# Tuning a minibinder against a hydrogenase maturation protease

The target is a hydrogenase maturation protease from Cyanobacteriota.

Target sequence: MWHEQKILVIQPGNNAESLRSGIEQVRSRFPMAQIVLLCTAQLSRMALSIVDINQVLVHCAIDETGLSGAPERLLNLIELLRVEQFEAAIVLPDENRSPYSFAYLCYLAEIPVRIGVSCEFGGGVLSQCGASLEELLERVQEAA

Starting binder: NSSSKRREEDVRELAIIYLTAKIILKRRSKRSSDERSEKLTKALKELQGDLKRVRGRYEREERQ

Every structure and outcome here comes from computer predictions of the interface, not from measurements.

## Helix 2 and the target's tyrosines

The first mutant swaps D to H at position 50 of the binder, where D50 hydrogen-bonds to target Y104 and rests against target F121. If this swap is made, binding is predicted to be better, so this becomes the baseline, the design that subsequent mutants build on and are compared with. H50 lies against target Y100 instead, while binder I23 gains target L75 and binder V54 loses target F121. A ring may suit these aromatic surroundings better than a carboxylate.

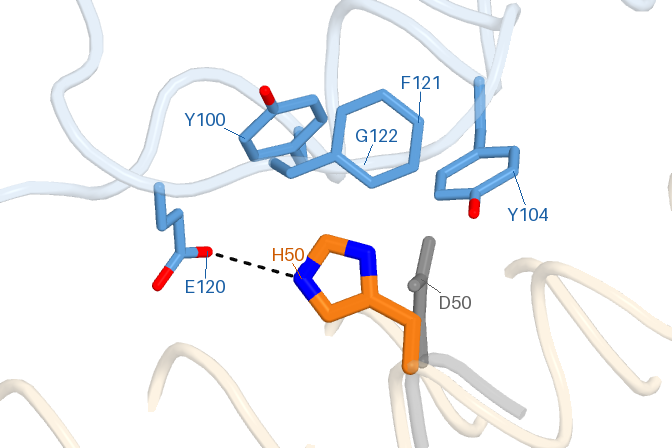
D to H at position 50 near target Y100, Y104 and F121, with the old side chain gray, the new one orange and target residues blue. Here and below, any dashes link polar atoms that lie close in one sampled model; some don't hold up in repeat predictions, and the text doesn't count them.

## Helix 1, the leucine patch and nearby helix 2

Next come I to F at position 16, I to M at position 17 and A to V at position 43. On the target, I16 touches L74, I17 nestles among L67, L74, Y104 and L105, and A43, from helix 2, meets Y107. The trio seems to leave predicted affinity intact, and the baseline stays. F16 moves to target P71, M17 trades target L67 for L108, and V43 adds target Y104. Gains and losses could be cancelling.

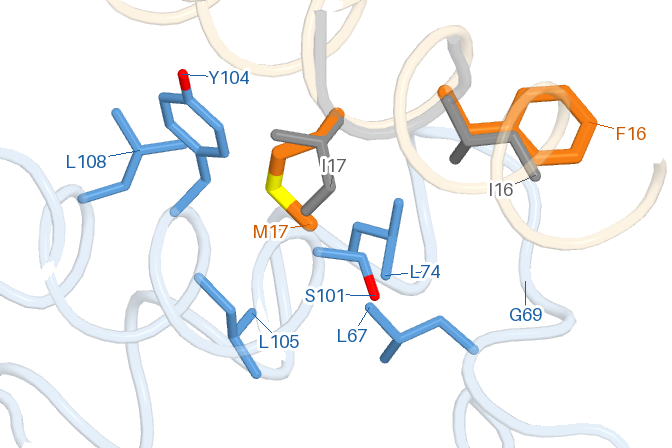
I to F at position 16 and I to M at position 17, near target L74, Y104 and L108.

Now take E to Q at position 9 with A to P at position 21. E9 only grazes target T65, while A21 sits against target L108. Once both are in, the binder is expected to hold far more loosely, and it cannot be placed reliably. I suspect the proline, which lacks the backbone NH a helix needs, but neither swap is tested alone.

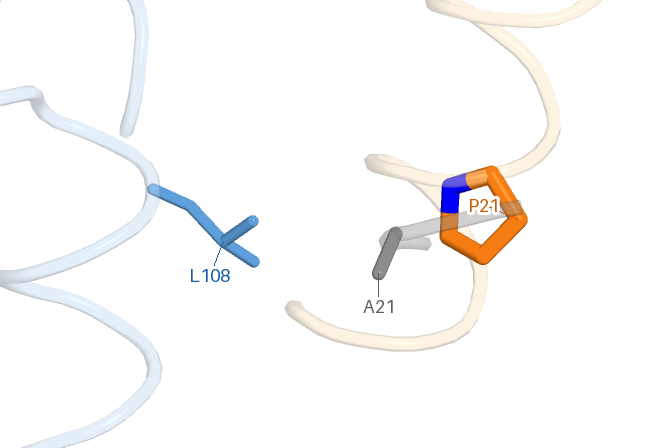
A to P at position 21 beside target L108, with the mutant laid onto the earlier design's pose.

Another pair is L to V at position 19 and L to Y at position 47, where the leucines contact target P71 and Y104 respectively. Following these swaps, the modelled complex is less stable. V19 hardly reaches P71, while Y47 still meets Y104. Either lost packing or the bulkier, more polar ring could be responsible.

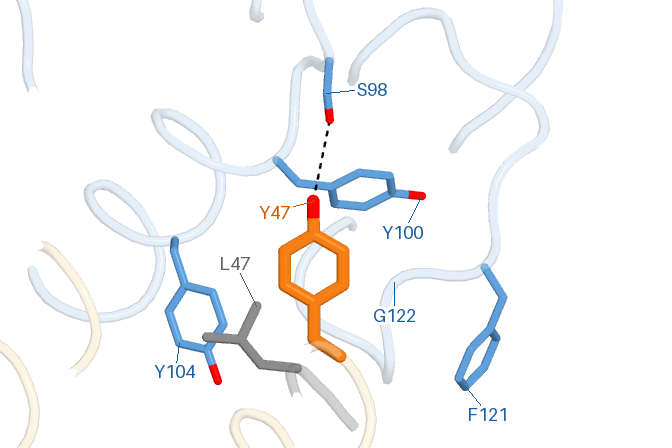
L to Y at position 47 near target Y100 and Y104, with the old binder laid onto the new pose.

L to Y at position 47 returns with E to H at position 9 and I to R at position 17. L47 leans on target Y104, E9 skims target T65, and I17 fills the space among target L67, L74, Y104 and L105. The computed interface is far worse than the baseline's, with no trustworthy binding arrangement. Burying arginine's charge among leucines is a plausible cause, though the other swaps may contribute.

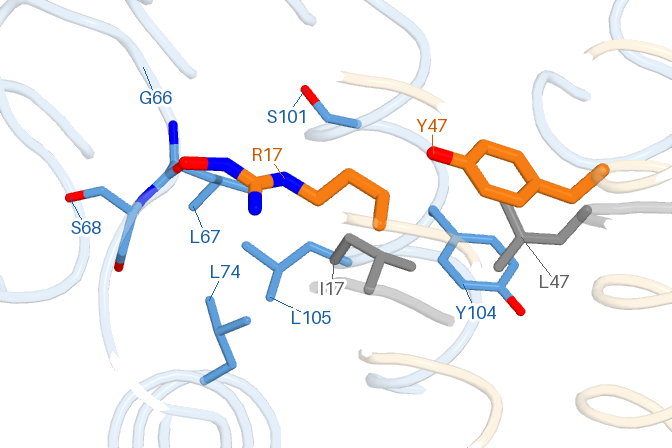
I to R at position 17 and L to Y at position 47, near target L67, L74 and Y104.

What about I to L at position 16 and L to I at position 19? The originals touch target L74 and P71 respectively. If both swaps are made, predicted binding is poorer. The binder's placement is uncertain, so contacts cannot explain it. These residues are isomers, which suggests that branching matters as well as greasiness.

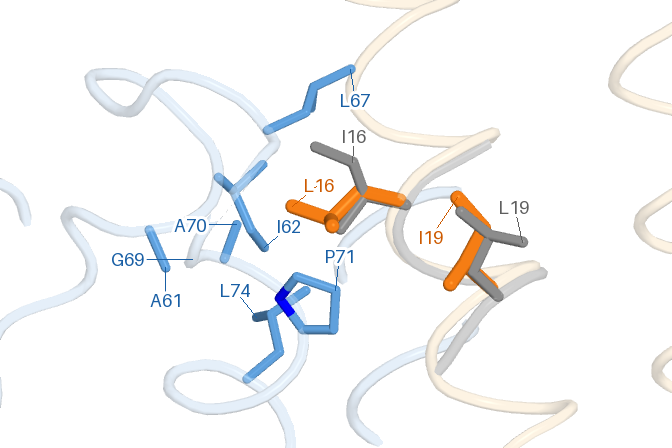
I to L at position 16 and L to I at position 19, near target P71 and L74.

Here I to F at position 16 appears alone, replacing the side chain against target L74. The swap seems to diminish predicted affinity. F16 merely brushes target L67, G69 and L74, and binder I17 loses target L74. The ring probably fits poorly, and new contacts from binder E46 and R53 to target G124 and F121 apparently do not compensate.

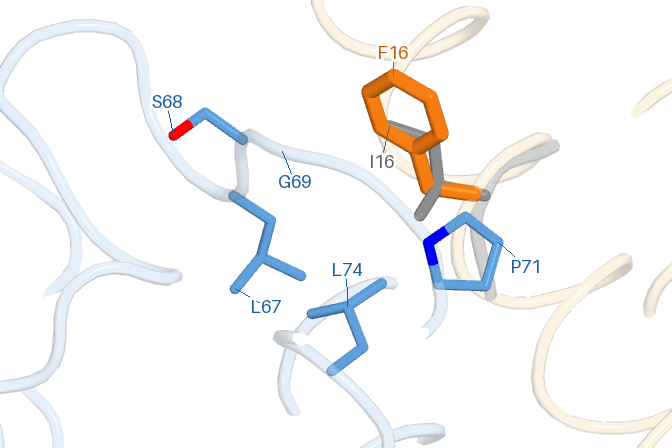
I to F at position 16, near target L67, G69 and L74.

One helical turn along is T to V at position 20, where the threonine lies against target L74 and L75. With valine in place, the binder is expected to bind about as before, and the baseline stays. V20 keeps both leucines and adds target P71, while binder I17 loses target L74. Valine has nearly threonine's shape, so the hydroxyl looks dispensable.

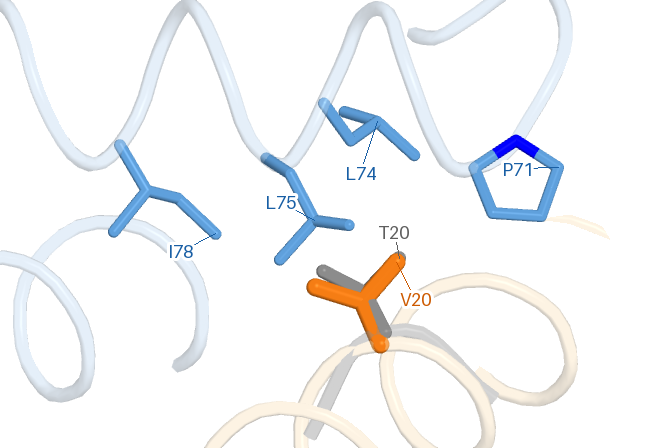
T to V at position 20, near target P71, L74 and L75.

The next mutant combines R to H at position 6, E to L at position 9 and I to S at position 17. R6 contacts target N96 and R97, E9 just reaches target T65, and I17 occupies its hydrophobic niche. Following these swaps, the complex is predicted to be far less stable, and no dependable pose emerges. Small, polar serine would probably leave that niche underfilled, although its effect is not isolated.

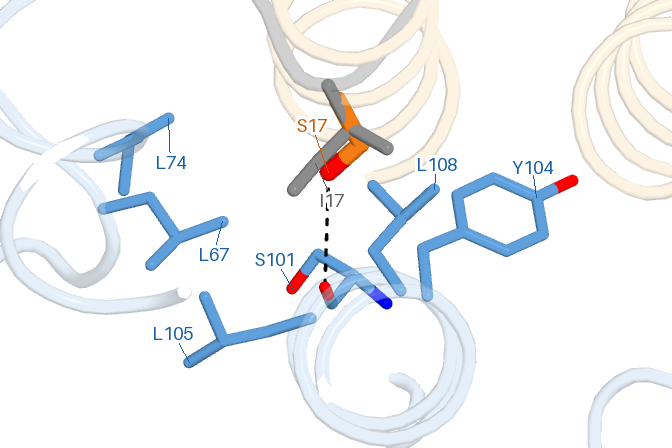
I to S at position 17, near target L67, L74, Y104 and L105.

## Both helices around target Y104 and L74

Consider E to Q at position 13, L to Y at position 14 and E to Y at position 46. E13 forms a salt bridge with target R97 and hydrogen-bonds to target S101 and the L67 backbone. L14 touches target S101 and Y104, and E46 skirts target Y104, G123 and G124. The modelled interface is about equal to the baseline's, so nothing is carried forward. Q13 loses the salt bridge but adds a hydrogen bond to the target's T65 backbone, Y14 adds target Y100, and Y46 settles against target Y104, G123 and V125. The new contacts may only repay the lost charge pair.

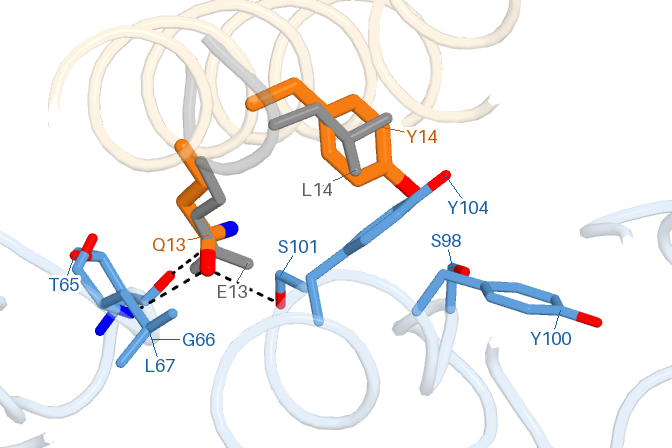
E to Q at position 13 and L to Y at position 14, near target T65, Y100 and S101.

L to K at position 47 changes a helix 2 residue that rests on target Y104. If it is made, binding is predicted to be far poorer. There is no reliable pose to inspect, but a charged amine would likely pay heavily for shedding water here.

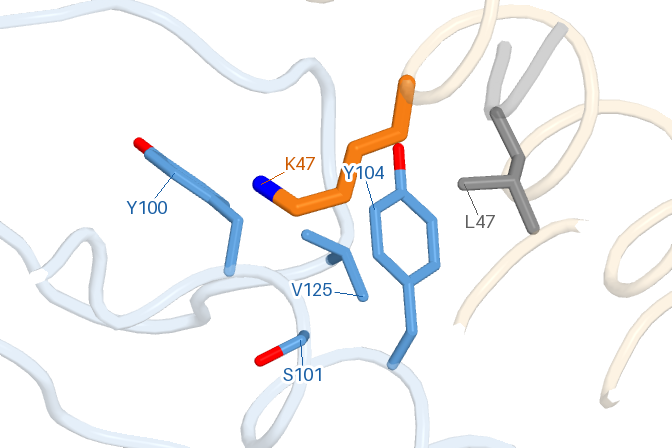
L to K at position 47 near target Y100 and Y104, with the mutant laid onto the earlier design's pose.

T to D at position 20 replaces the threonine facing target L74 and L75. This seems to diminish predicted affinity sharply, leaving the binder's position unresolved. Since similarly sized valine is tolerated, the likely problem is charge: leucines offer a carboxylate no partner.

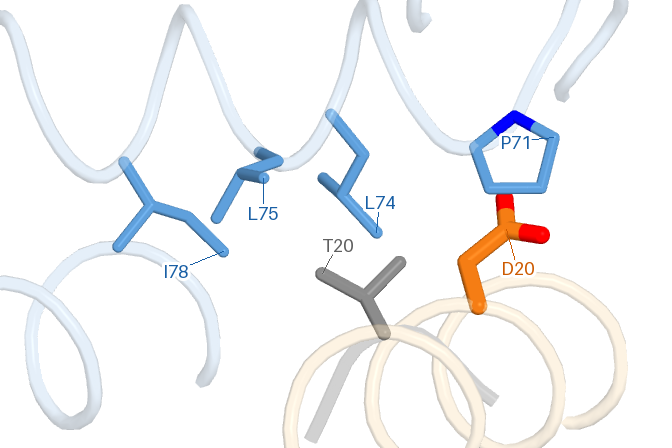
T to D at position 20, near target L74, L75 and I78.

Then come I to L at position 17, T to A at position 20 and R to K at position 28. I17 and T20 sit on the target's leucine patch, and R28 forms a salt bridge with target E110. Once all three are in, the binder is expected to bind more loosely. L17 trades target Y104 for S101, A20 loses target L74, and K28 loses the salt bridge and sits near positively charged target R82. Thinner packing and poorer charge pairing could both contribute.

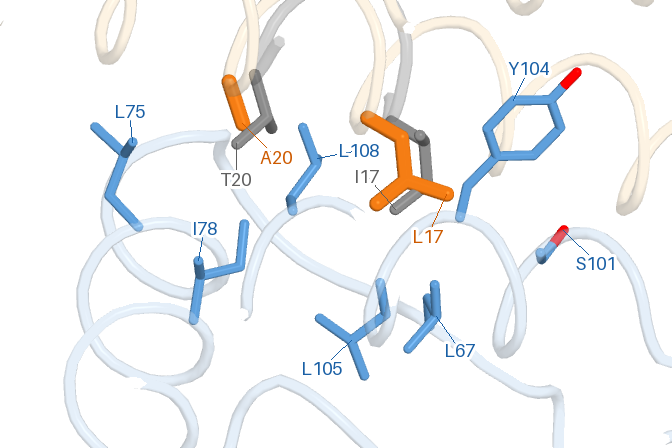
I to L at position 17 and T to A at position 20, near target L75, S101 and Y104.

## The polar rim and the hydrophobic center

This mutant pairs E to R at position 9 with A to V at position 43. E9 has only a glancing contact with target T65, and A43 touches target Y107. Following the swaps, the modelled complex is far more stable, and both enter the baseline. R9 hydrogen-bonds to the target's N96 backbone and lies along target R97 despite their like charges. V43 spans target Y104 and Y107, while binder R12 and H50 gain hydrogen bonds to the target's T65 backbone and Y104 respectively. Better anchoring on both helices may explain the gain, but neither swap is tested alone.

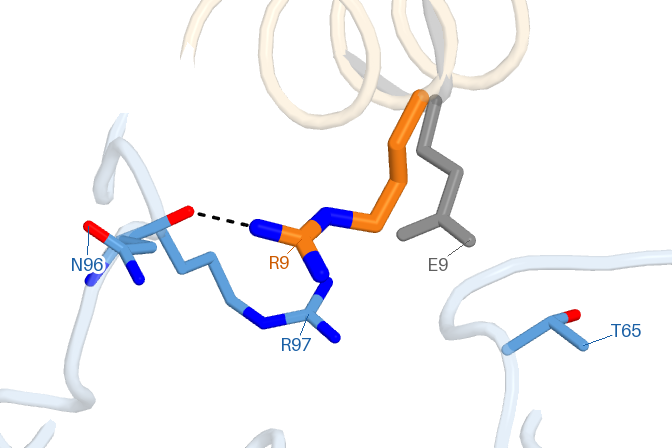
E to R at position 9, near target T65, N96 and R97.

On that baseline come T to W at position 20, E to F at position 46 and H to I at position 50. T20 contacts target L74 and L75, E46 grazes target Y104 and G124, and H50 meets target Y100 and Y104, hydrogen-bonding to the latter. The predicted interface is far worse than the baseline's, with no convincing pose. Tryptophan may be too large, and isoleucine cannot make histidine's hydrogen bond, but the effects cannot be separated.

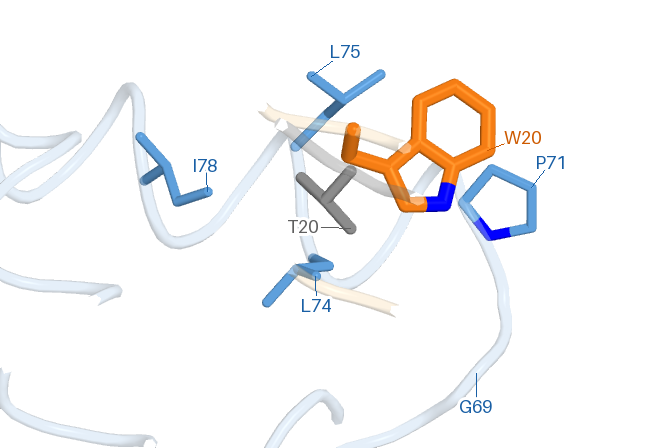
T to W at position 20, near target P71, L74 and L75.

T to L at position 20 alone alters the same contact with target L74 and L75. If this swap is made, binding is expected to be poorer. L20 touches target P71, L74 and L75, and binder I17 loses target L74. Valine gives the same pattern without a penalty, so the contacts do not explain the difference. Leucine's extra length may crowd the site.

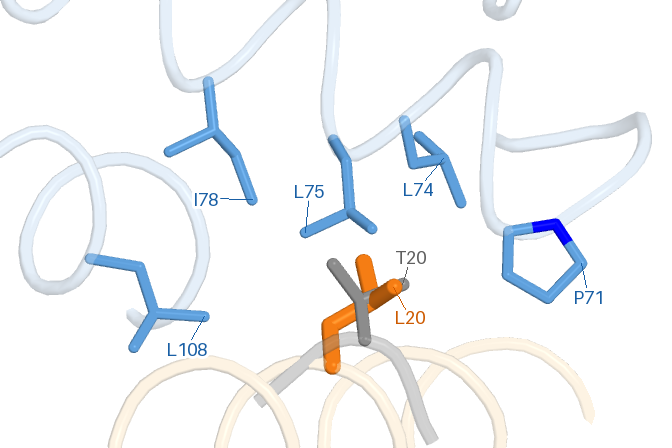
T to L at position 20, near target P71, L74 and L75.

E to K at position 35 reverses the charge of a helix 2 residue with no lasting target contact. It seems to leave predicted affinity intact and is not kept. K35 does not engage the target either, which probably explains the indifference.

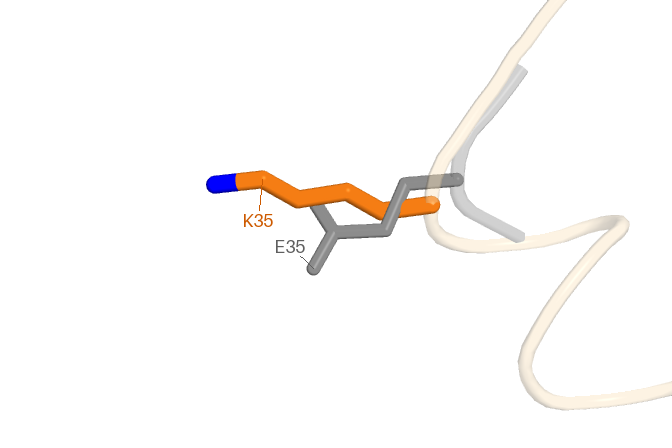
E to K at position 35, with no target residue close enough to draw.

Next are L to E at position 19, T to V at position 20 and V to A at position 54. L19 touches target P71, T20 meets target L74 and L75, and V54 has no consistent partner. With these swaps, the binder is predicted to bind more tightly, and all three join the baseline. V20 covers target P71 as well as both leucines, while E19 and A54 make no stable contact. Binder R28 gains a hydrogen bond to the target's L108 backbone, and binder R12 loses its bond to target T65. Valine may make L19's packing redundant, but its earlier neutral result means the credit stays with the combination.

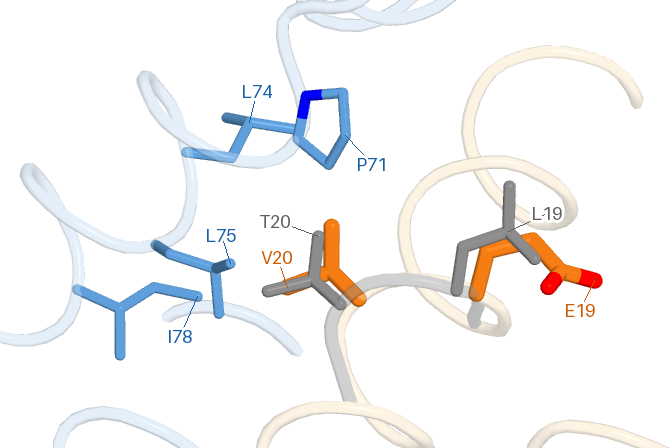
L to E at position 19 and T to V at position 20, near target P71, L74 and L75.

I to F at position 16 and I to M at position 17 now return as a pair. In this baseline, I16 contacts target I62 and D63, and I17 contacts target I62, S101 and L105. Following the swaps, the computed complex is less stable. Both lose target I62, with F16 moving to target L74 and M17 touching target L74, S101, Y104 and L105. This fits phenylalanine's poor showing alone, though methionine's share is unknown.

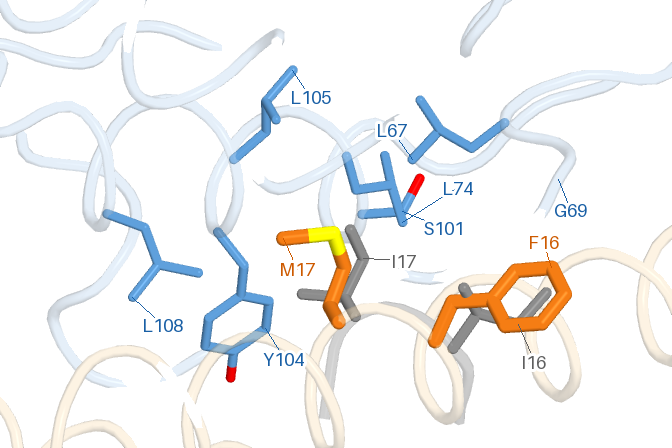
I to F at position 16 and I to M at position 17, near target L74, S101 and L105.

## The whole interface

The best design carries E to R at position 9, L to E at position 19, T to V at position 20, A to V at position 43, D to H at position 50 and V to A at position 54. It is predicted to bind far better than the starting binder, with a confidently modelled interface.

Final binder: NSSSKRRERDVRELAIIYEVAKIILKRRSKRSSDERSEKLTKVLKELQGHLKRARGRYEREERQ

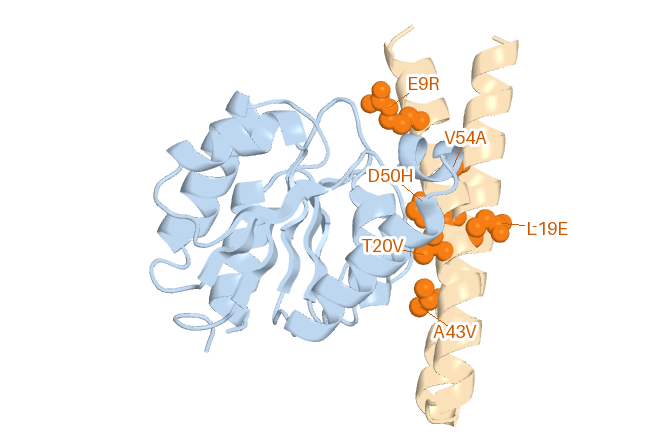
The final complex, with the target pale blue, the binder pale orange and side chains that differ from the start as orange spheres.

The predictions favor an aliphatic stripe on helix 1, with binder I16, I17, V20, A21, I23 and I24 covering target I62, P71, L74, L75, I78, L105 and L108. No mutant replacing the isoleucines at 16 or 17 comes out ahead, and position 20 does best with compact, beta-branched valine or threonine. On helix 2, the favored set is valine at 43, leucine at 47 and histidine at 50, facing target Y100, Y104 and Y107.

Around the rim, the best model puts binder R9 along target R97, a swap favored together with V43. Salt bridges link binder E13 to target R97, binder R28 and R36 to target E110, and binder R7 and R57 to target E120, though none is tested in isolation.

The clearest things to avoid, according to the predictions, are aspartate or leucine at 20, lysine at 47 and phenylalanine at 16. Combined swaps also cast suspicion on polar or charged residues at 17, tryptophan at 20 and proline at 21.